Designing a minibinder against Cas2

The target was the bacterial CRISPR-associated endoribonuclease Cas2.

Target sequence: MLLVSYDISNNKLRTQFAKFLKKYGYRLQYSVFEIKNSDRIIENITTEIEEYYGDKFEQTDSVIIFILSKTCEKIKFGYAKNSDEDLIII

Starting binder: SSSERLRERLIEIFTIILRELYKDYGLSFDLIYQVAKELADEFIKNGVDFKFLINISAEELFKIGNKALERIKKELQ

The two are predicted to dock like this:
């Protein structure tokens, strides 16, 4: 499970950031998204924040990214080695 | 205040996380919410800067959550 919570004061920037997150997941609450827990997706999100959004945030703005990973597969012995898939925790 | 706003966001995040993490433990919503508040306060107390990224394993979060559960259950005695 990957959660992104944001508090962005500028309305246009907040809308832009939400649209960016919709590429990778879906909204759970007004300012909270659930994202597929993938190293590639995490890298894409953190890179975009560091290189684009970070310069545009006001001092009171923040983004919180929680990354929870849990390997719980009944076929983890062989199948997980052959696939680059996100963990889904239900 | 910015500190109280951070606390409220952390409580919201931890409530979502703890519902999933403890889904098979039969915990009431009120108990989950109390644990979420304890976790939020603990993270703020330890001076964690939440401007960007918190990366924590499910195992580590279970350890912190179980400690909070034990404290809360003792207080309810």
């Amino acid at each position: 499970m990957l959660l992104v919570s944001y508090d962005i004061s500028n309305n246009k920037l907040r809308t832009q950031f939400a649209k960016f997150l919709k590429k990778y997941g879906y909204r759970l609450q007004y300012s909270v998204f659930e994202i597929k827990n993938s190293d590639r997706i995490i890298e894409n999100i953190t890179t975009e924040i560091e290189e684009y959004y970070g310069d545009k945030f006001e001092q009171t703005d923040s983004v919180i990214i929680f990354i929870l990973s849990k390997t719980c597969e009944k076929i983890k012995f062989g199948y997980a080695k052959n696939s680059d898939e996100d963990l889904i925790i239900i | 205040s910015s500190s109280e706003r951070l606390r409220e966001r952390l409580i919201e995040i931890f409530t979502i996380i703890l519902r999933e993490l403890y889904k098979d433990y039969g915990l009431s919503f009120d108990l989950i919410y109390q644990v979420a508040k304890e976790l939020a306060d603990e993270f703020i107390k330890n001076g964690v800067d939440f401007k960007f990224l918190i990366n924590i394993s499910a195992e580590e979060l279970f350890k912190i959550g179980n400690k909070a559960l034990e404290r809360i259950k003792k207080e309810l005695q």

All structures and binding changes here were computational predictions, and none was measured in a lab.

1. The starting binder served as the first template, the design to beat, and received F50I/I54Y. Its loop residue F50 grazed target S62, V63 and I64, while strand residue I54 touched target F66 and shared backbone hydrogen bonds with I65 and I67. Predicted binding stayed about level, and the template was retained. In a shifted pose, I50 met target S62, and Y54 added I64 and L87 while keeping the backbone bonds. Extra contact alone was evidently not enough.

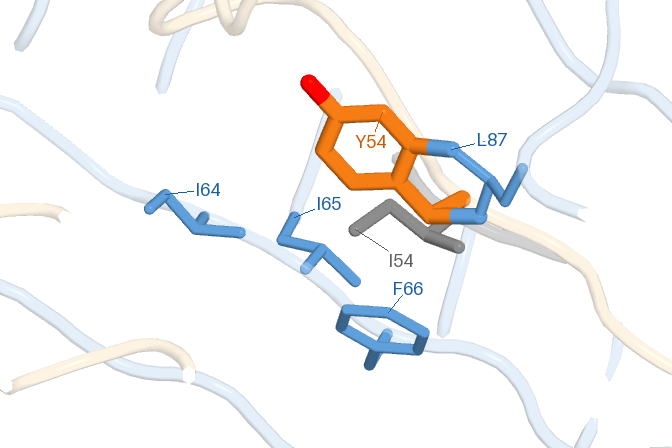
I54Y near target I64, I65, F66 and L87, with the old binder overlaid on the new pose (old side chain gray, new orange, target blue). Dashes in these pictures mark polar contacts in a single prediction; the text goes by what most predictions agree on, which may be fewer bonds.

2. In K51F/L53V, the original loop lysine only brushed target D61 and V63, and the strand leucine lay against target I65 and I67. Modelled binding was improved, making this mutant the template. The pose moved, and F51 reached target T46, I49, E50, V63 and I65, while V53 kept I65. A ring probably suited this largely nonpolar patch better than a charge, though neither swap was tested alone.

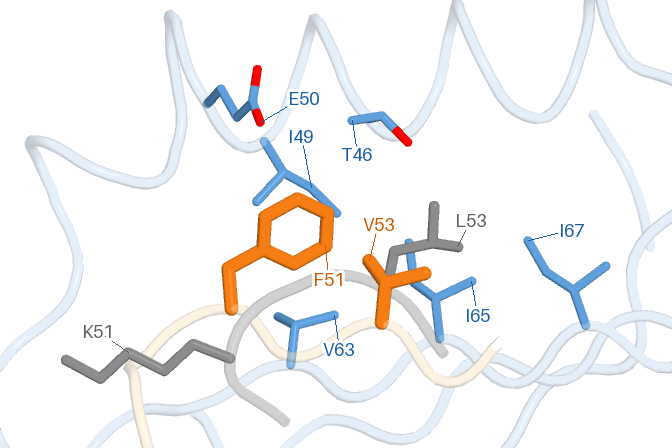
K51F/L53V with target I49, V63, I65 and I67, the old binder overlaid on the new pose.

3. I54F/L76A changed the strand residue beside target F66 and a helix 3 leucine with no lasting target contact. The binder was predicted to hold the target about as firmly, so the template stood. F54 added target I64, but binder F52 lost it, perhaps an even trade.

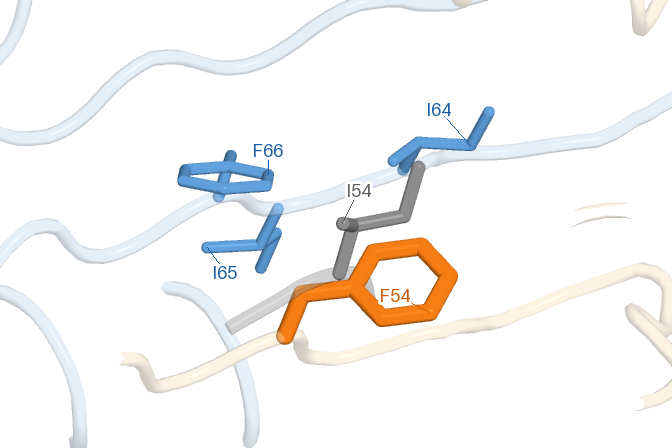
I54F beside target I64, I65 and F66.

4. F51Y/V53I altered the ring on the patch around target I49 and V63, and the valine on target I65. The computed consequence for complex formation was little difference, and neither swap was kept. Y51 retained only target I49 and E50, while I53 reached I67 as well as I65, possibly compensating.

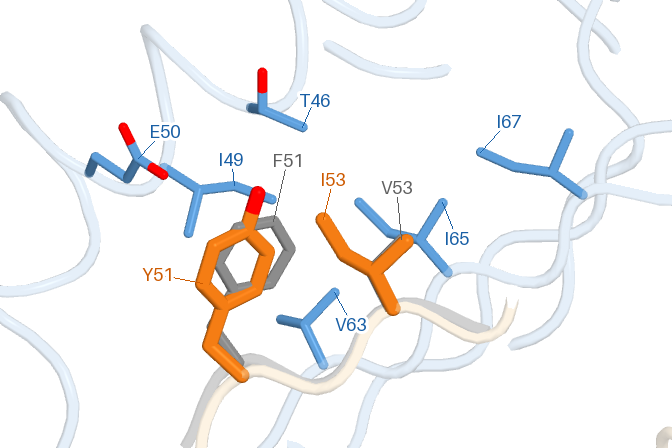
F51Y/V53I with target I49, E50, V63, I65 and I67.

5. In R5Y/E20Q/E59R/F62L, binder R5 had formed a salt bridge with target D7, E20 had touched target M1, and the helix 3 pair had no steady partners. Predicted binding dropped, and the mutant was discarded. The pose shifted, Y5 scarcely reached D7, and Q20 stayed on M1. R59 and L62 merely skimmed target T71 and I75. The lost charge pair was a plausible, unproven cause.

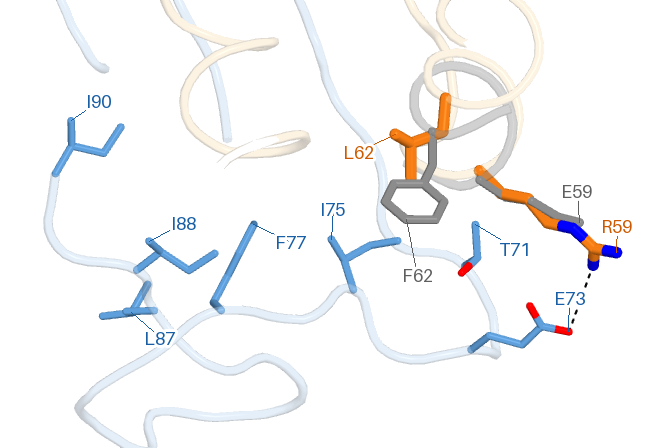
E59R/F62L near target T71, E73, I75 and F77.

6. Next came R9Q/F52E. In helix 1, R9 hydrogen-bonded to target S5 and S62 and touched Y6, D7 and I64. Loop residue F52 rested on target I64 and made backbone bonds to V63 and I65. Binding was improved in the model, and this became the template. In an adjusted pose, Q9 kept the hydrogen bonds and E52 the backbone pairing. A smaller, neutral amide may have fitted between the serines more easily, though either swap could have been responsible.

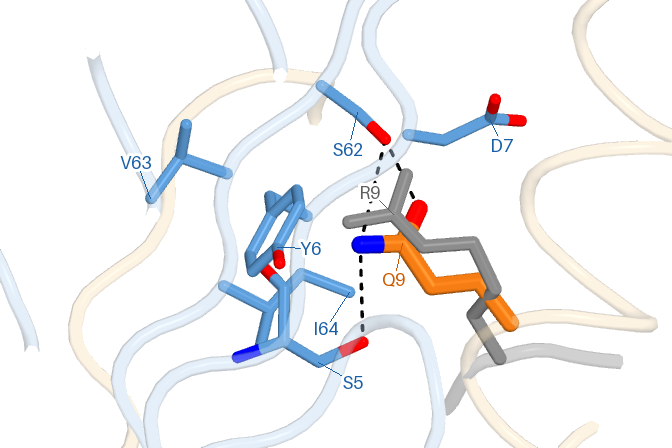
R9Q among target S5, Y6, D7, S62 and I64.

7. S2M/F50P replaced a helix 1 serine without a steady partner and a loop residue that touched target S62 and bonded to V63 through its backbone. The binder was predicted to hold on more firmly, and both swaps were carried forward. The pose shifted, M2 reached target T60, and P50 preserved the old contacts. Methionine's reach or proline's stiffening of the loop might have helped.

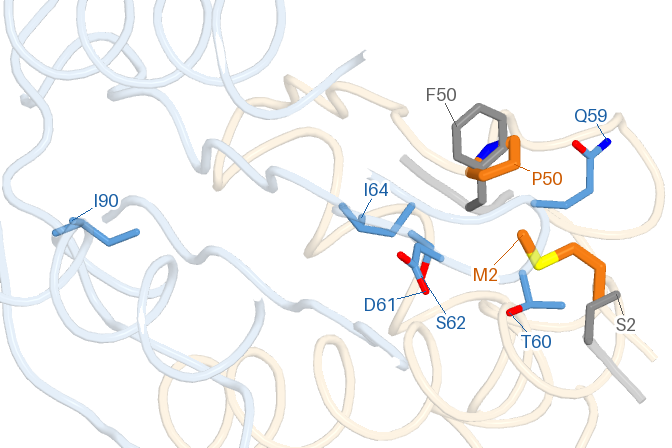
S2M/F50P near target Q59, T60, D61 and S62.

8. F51M/E52W/I56N/S57Q spanned the binder's loop and strand. F51 had met target F57, S62 and V63, and E52 had paired with the I65 backbone. I56 had touched target F66 and paired with I67 and S69, while S57 grazed L68, S69 and T71. The predicted consequence was a large loss, so the template stayed. No reliable pose emerged. Polar asparagine beside target F66 was one suspect among several.

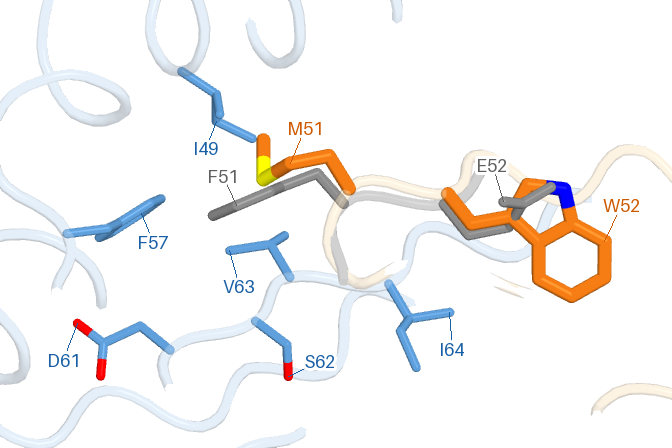
F51M/E52W near target I49, F57, S62 and V63.

9. In I17V/N55E/L61M/F62K, binder I17 had contacted target M1, L3 and F66, N55 had touched I67 and hydrogen-bonded to S69, and L61 had met L68. F62 had no steady partner. Predicted binding rose, giving a new template. V17 now lay against target F66 and L68, E55 kept I67, M61 kept L68, and K62 remained free. Binder I16 gained target L28, and binder L21 gained L68. The smaller valine may have let helix 1 settle better, but no swap was isolated.

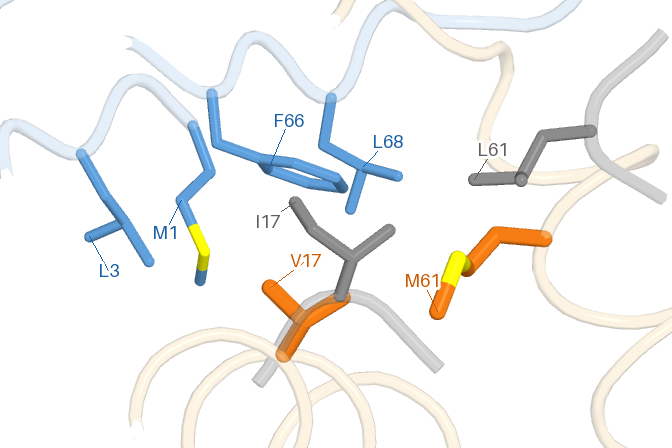
I17V/L61M with target M1, L3, F66 and L68.

10. Y22F/E42V changed residues in helices 1 and 2 that had no steady target contact. Modelled binding was essentially preserved, and the template was unchanged. F22 stayed clear, and V42 touched target I89 and I90, apparently a peripheral contact of little value.

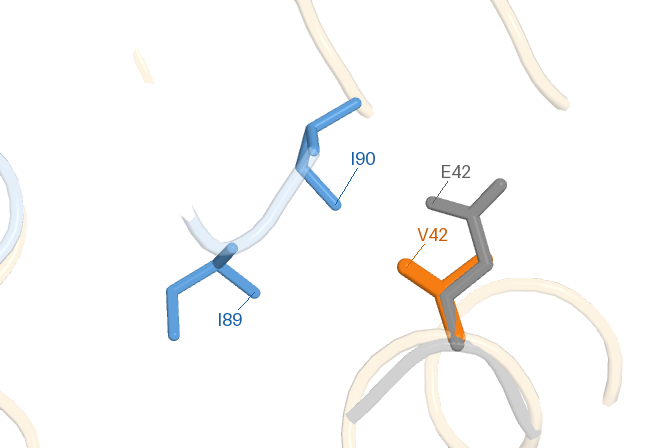
E42V beside target I89 and I90, the old binder overlaid on the new pose.

11. Q9Y/V53N replaced the glutamine bonded to target S5 and S62 and the valine on target I65. The binder was predicted to hold the target far less firmly, and the mutant was rejected. It could not be placed with confidence. Tyrosine may have crowded the serines, or asparagine may have suited nonpolar I65 poorly.

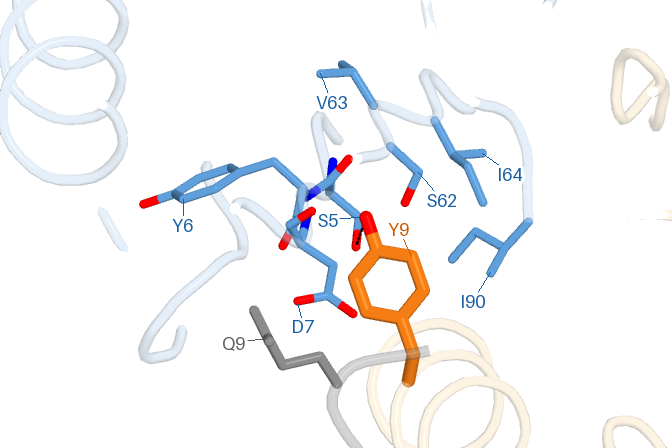
Q9Y near target S5, D7, S62 and I64.

12. A58I/N66D lay in helix 3, where A58 touched target L68 and shared a backbone bond with S69, and N66 had no steady partner. The computed consequence was no real difference, so the template remained. I58 spread onto target S69 and K70, but binder V17 lost L68, perhaps cancelling any benefit.

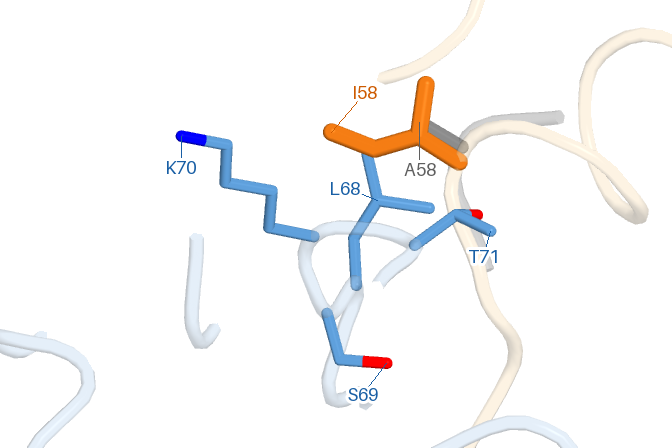
A58I beside target L68, S69, K70 and T71.

13. In Q9Y/I16L/V53F/A58S, the old residues had respectively engaged target S5, S62 and I64; L3, L28 and V32; I65; and L68 and S69. Predicted binding fell steeply, and nothing was kept. The model offered no dependable pose. Q9Y was shared with mutant 11, casting suspicion on the ring, but both mutants also changed V53.

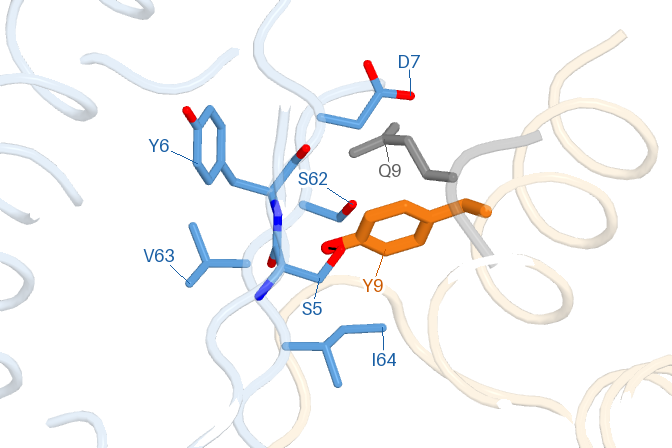
Q9Y with target S5, Y6, S62 and V63.

14. I54V/E55L altered neighboring strand residues that touched target F66 and I67, respectively. Binding was impaired in the model, and the template stood. Both contacts and the backbone pairing survived, so the contacts did not explain the loss.

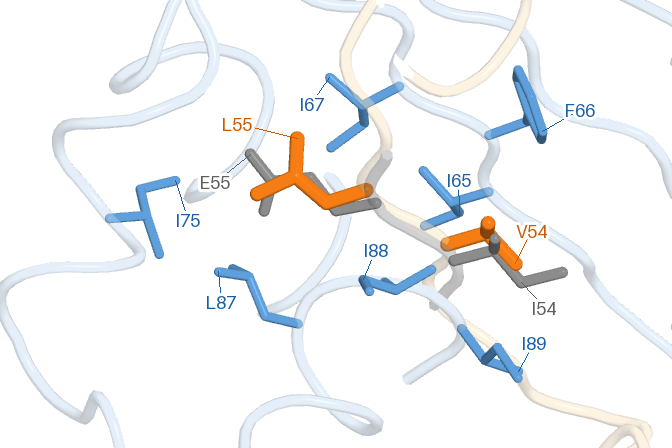
I54V/E55L beside target I65, F66 and I67.

15. In M2I/L6Q/I54F/I56D, binder M2 had touched target T60, L6 had touched I64, and both strand isoleucines had flanked F66. The binder was predicted to grip far more weakly, and the mutant was dropped. Its placement was uncertain. Since I54F had been tolerated in mutant 3, polar Q6 and charged D56 facing nonpolar partners were likelier causes.

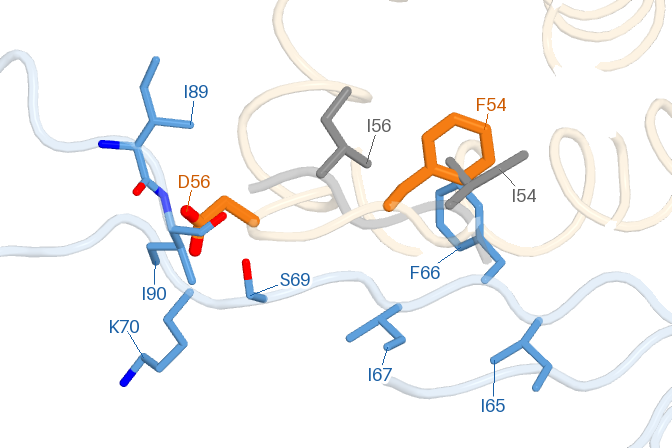
I54F/I56D near target I65, F66, I67 and S69, with the mutant overlaid on the template's pose.

16. I13F/I54W enlarged a helix 1 residue that met target S5, I64 and F66, and the strand residue sharing F66 with it. The predicted consequence was a severe loss, leaving the template in place. No trustworthy pose was found. Position 54 had accepted smaller rings, so tryptophan, F13 or the pair may have overfilled the core.

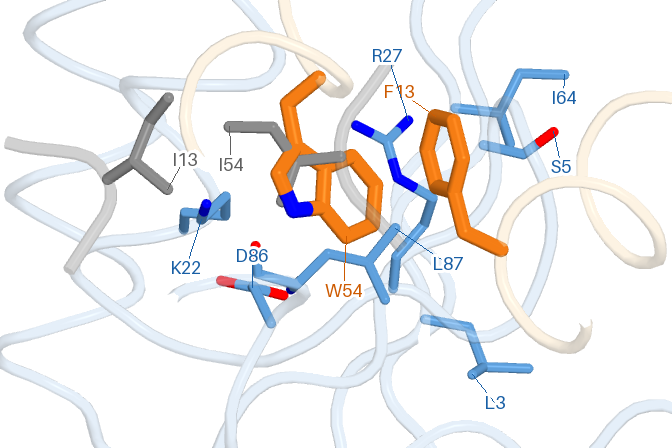
I13F/I54W near target L3, S5, I64 and L87.

17. In I16R/L21A/F51L/E59D, the old residues had respectively contacted target L3, L28 and V32; L68; F57, S62 and V63; and T71. Predicted binding dropped sharply, and the swaps were discarded. R16 hydrogen-bonded to target Q29 but placed a charged side chain against L3 and L28, which was probably costly. A21 and D59 lost their partners, while L51 met target F57, V63 and Y79.

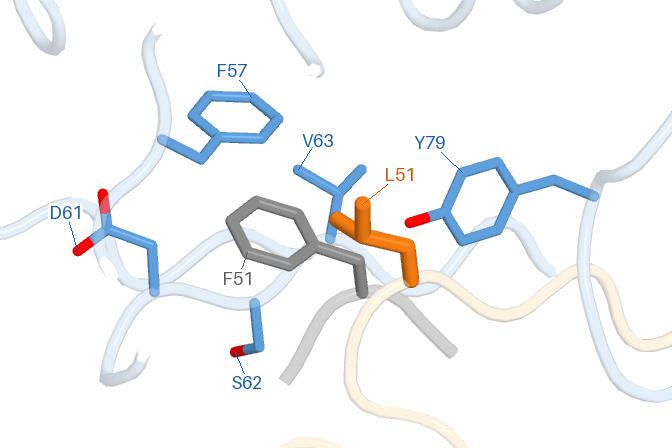
F51L among target F57, S62, V63 and Y79.

18. K37E/E42V changed helix 2 residues lacking steady target contacts. Computed binding was about preserved, and the template was kept. Neither new side chain engaged the target, suggesting that these positions mattered little.

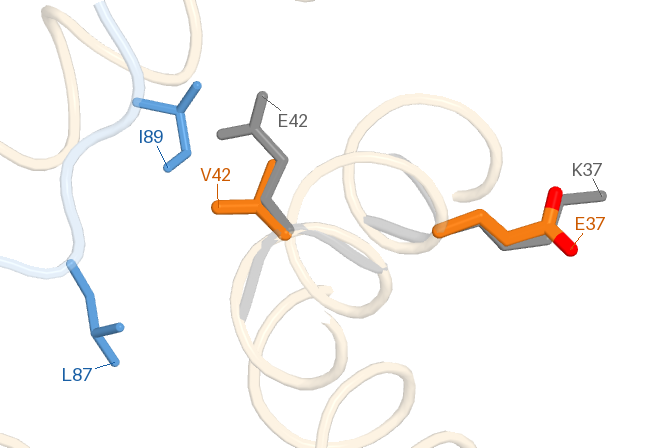
K37E/E42V with target L87 and I89, the old binder overlaid on the new pose.

19. F14L/L21A shrank helix 1 residues that rested on target F66 and L68, respectively. The binder was predicted to hold less firmly, so the template stayed. In a shifted pose, L14 kept F66, but A21 hardly reached L68 and binder A58 lost it. As in mutant 17, thinner cover over target L68 may have contributed, though L21A was never tested alone.

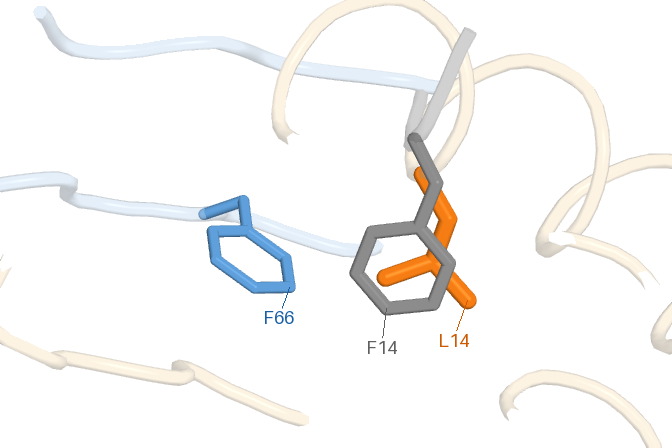
F14L beside target F66.

The best design was mutant 9, carrying S2M/R9Q/I17V/F50P/K51F/F52E/L53V/N55E/L61M/F62K. It had a confidently modelled interface and was predicted to bind far better than the start.

Final binder: SMSERLREQLIEIFTIVLRELYKDYGLSFDLIYQVAKELADEFIKNGVDPFEVIEISAEEMKKIGNKALERIKKELQ

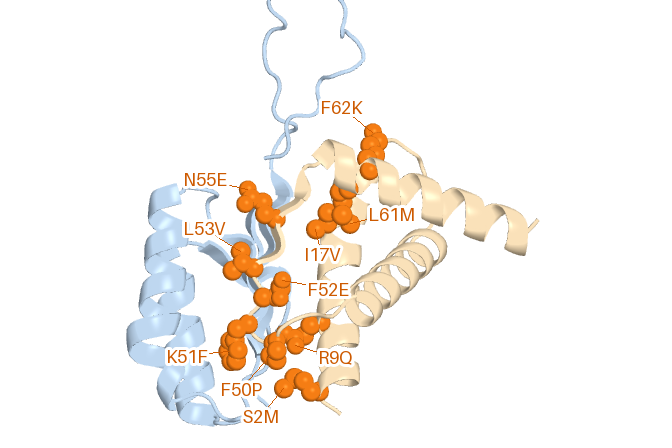
The final complex, with the target pale blue, the binder pale orange and side chains changed from the start as orange spheres.

The predictions favored a binder whose residues 50 to 58 paired backbone to backbone along target V63, I65, I67 and S69, while helix 1 covered the adjoining sheet. They favored nonpolar side chains at binder positions 6, 13, 14, 17, 21, 54, 56 and 61 over target I64, F66 and L68, and at 16 over target L3, L28 and V32. An aromatic at binder 51 and a modest aliphatic residue at 53 suited target V63 and I65. At the polar edge, the preferred binder residues were R5 for target D7 and Q9 for target S5 and S62, with M2 and P50 nearby.

The predictions disfavored polar or charged residues at binder 6, 16, 53 and 56, tyrosine at 9, combined bulk at 13 and 54, and alanine at 21. Since every mutant combined swaps, these preferences remained inferences.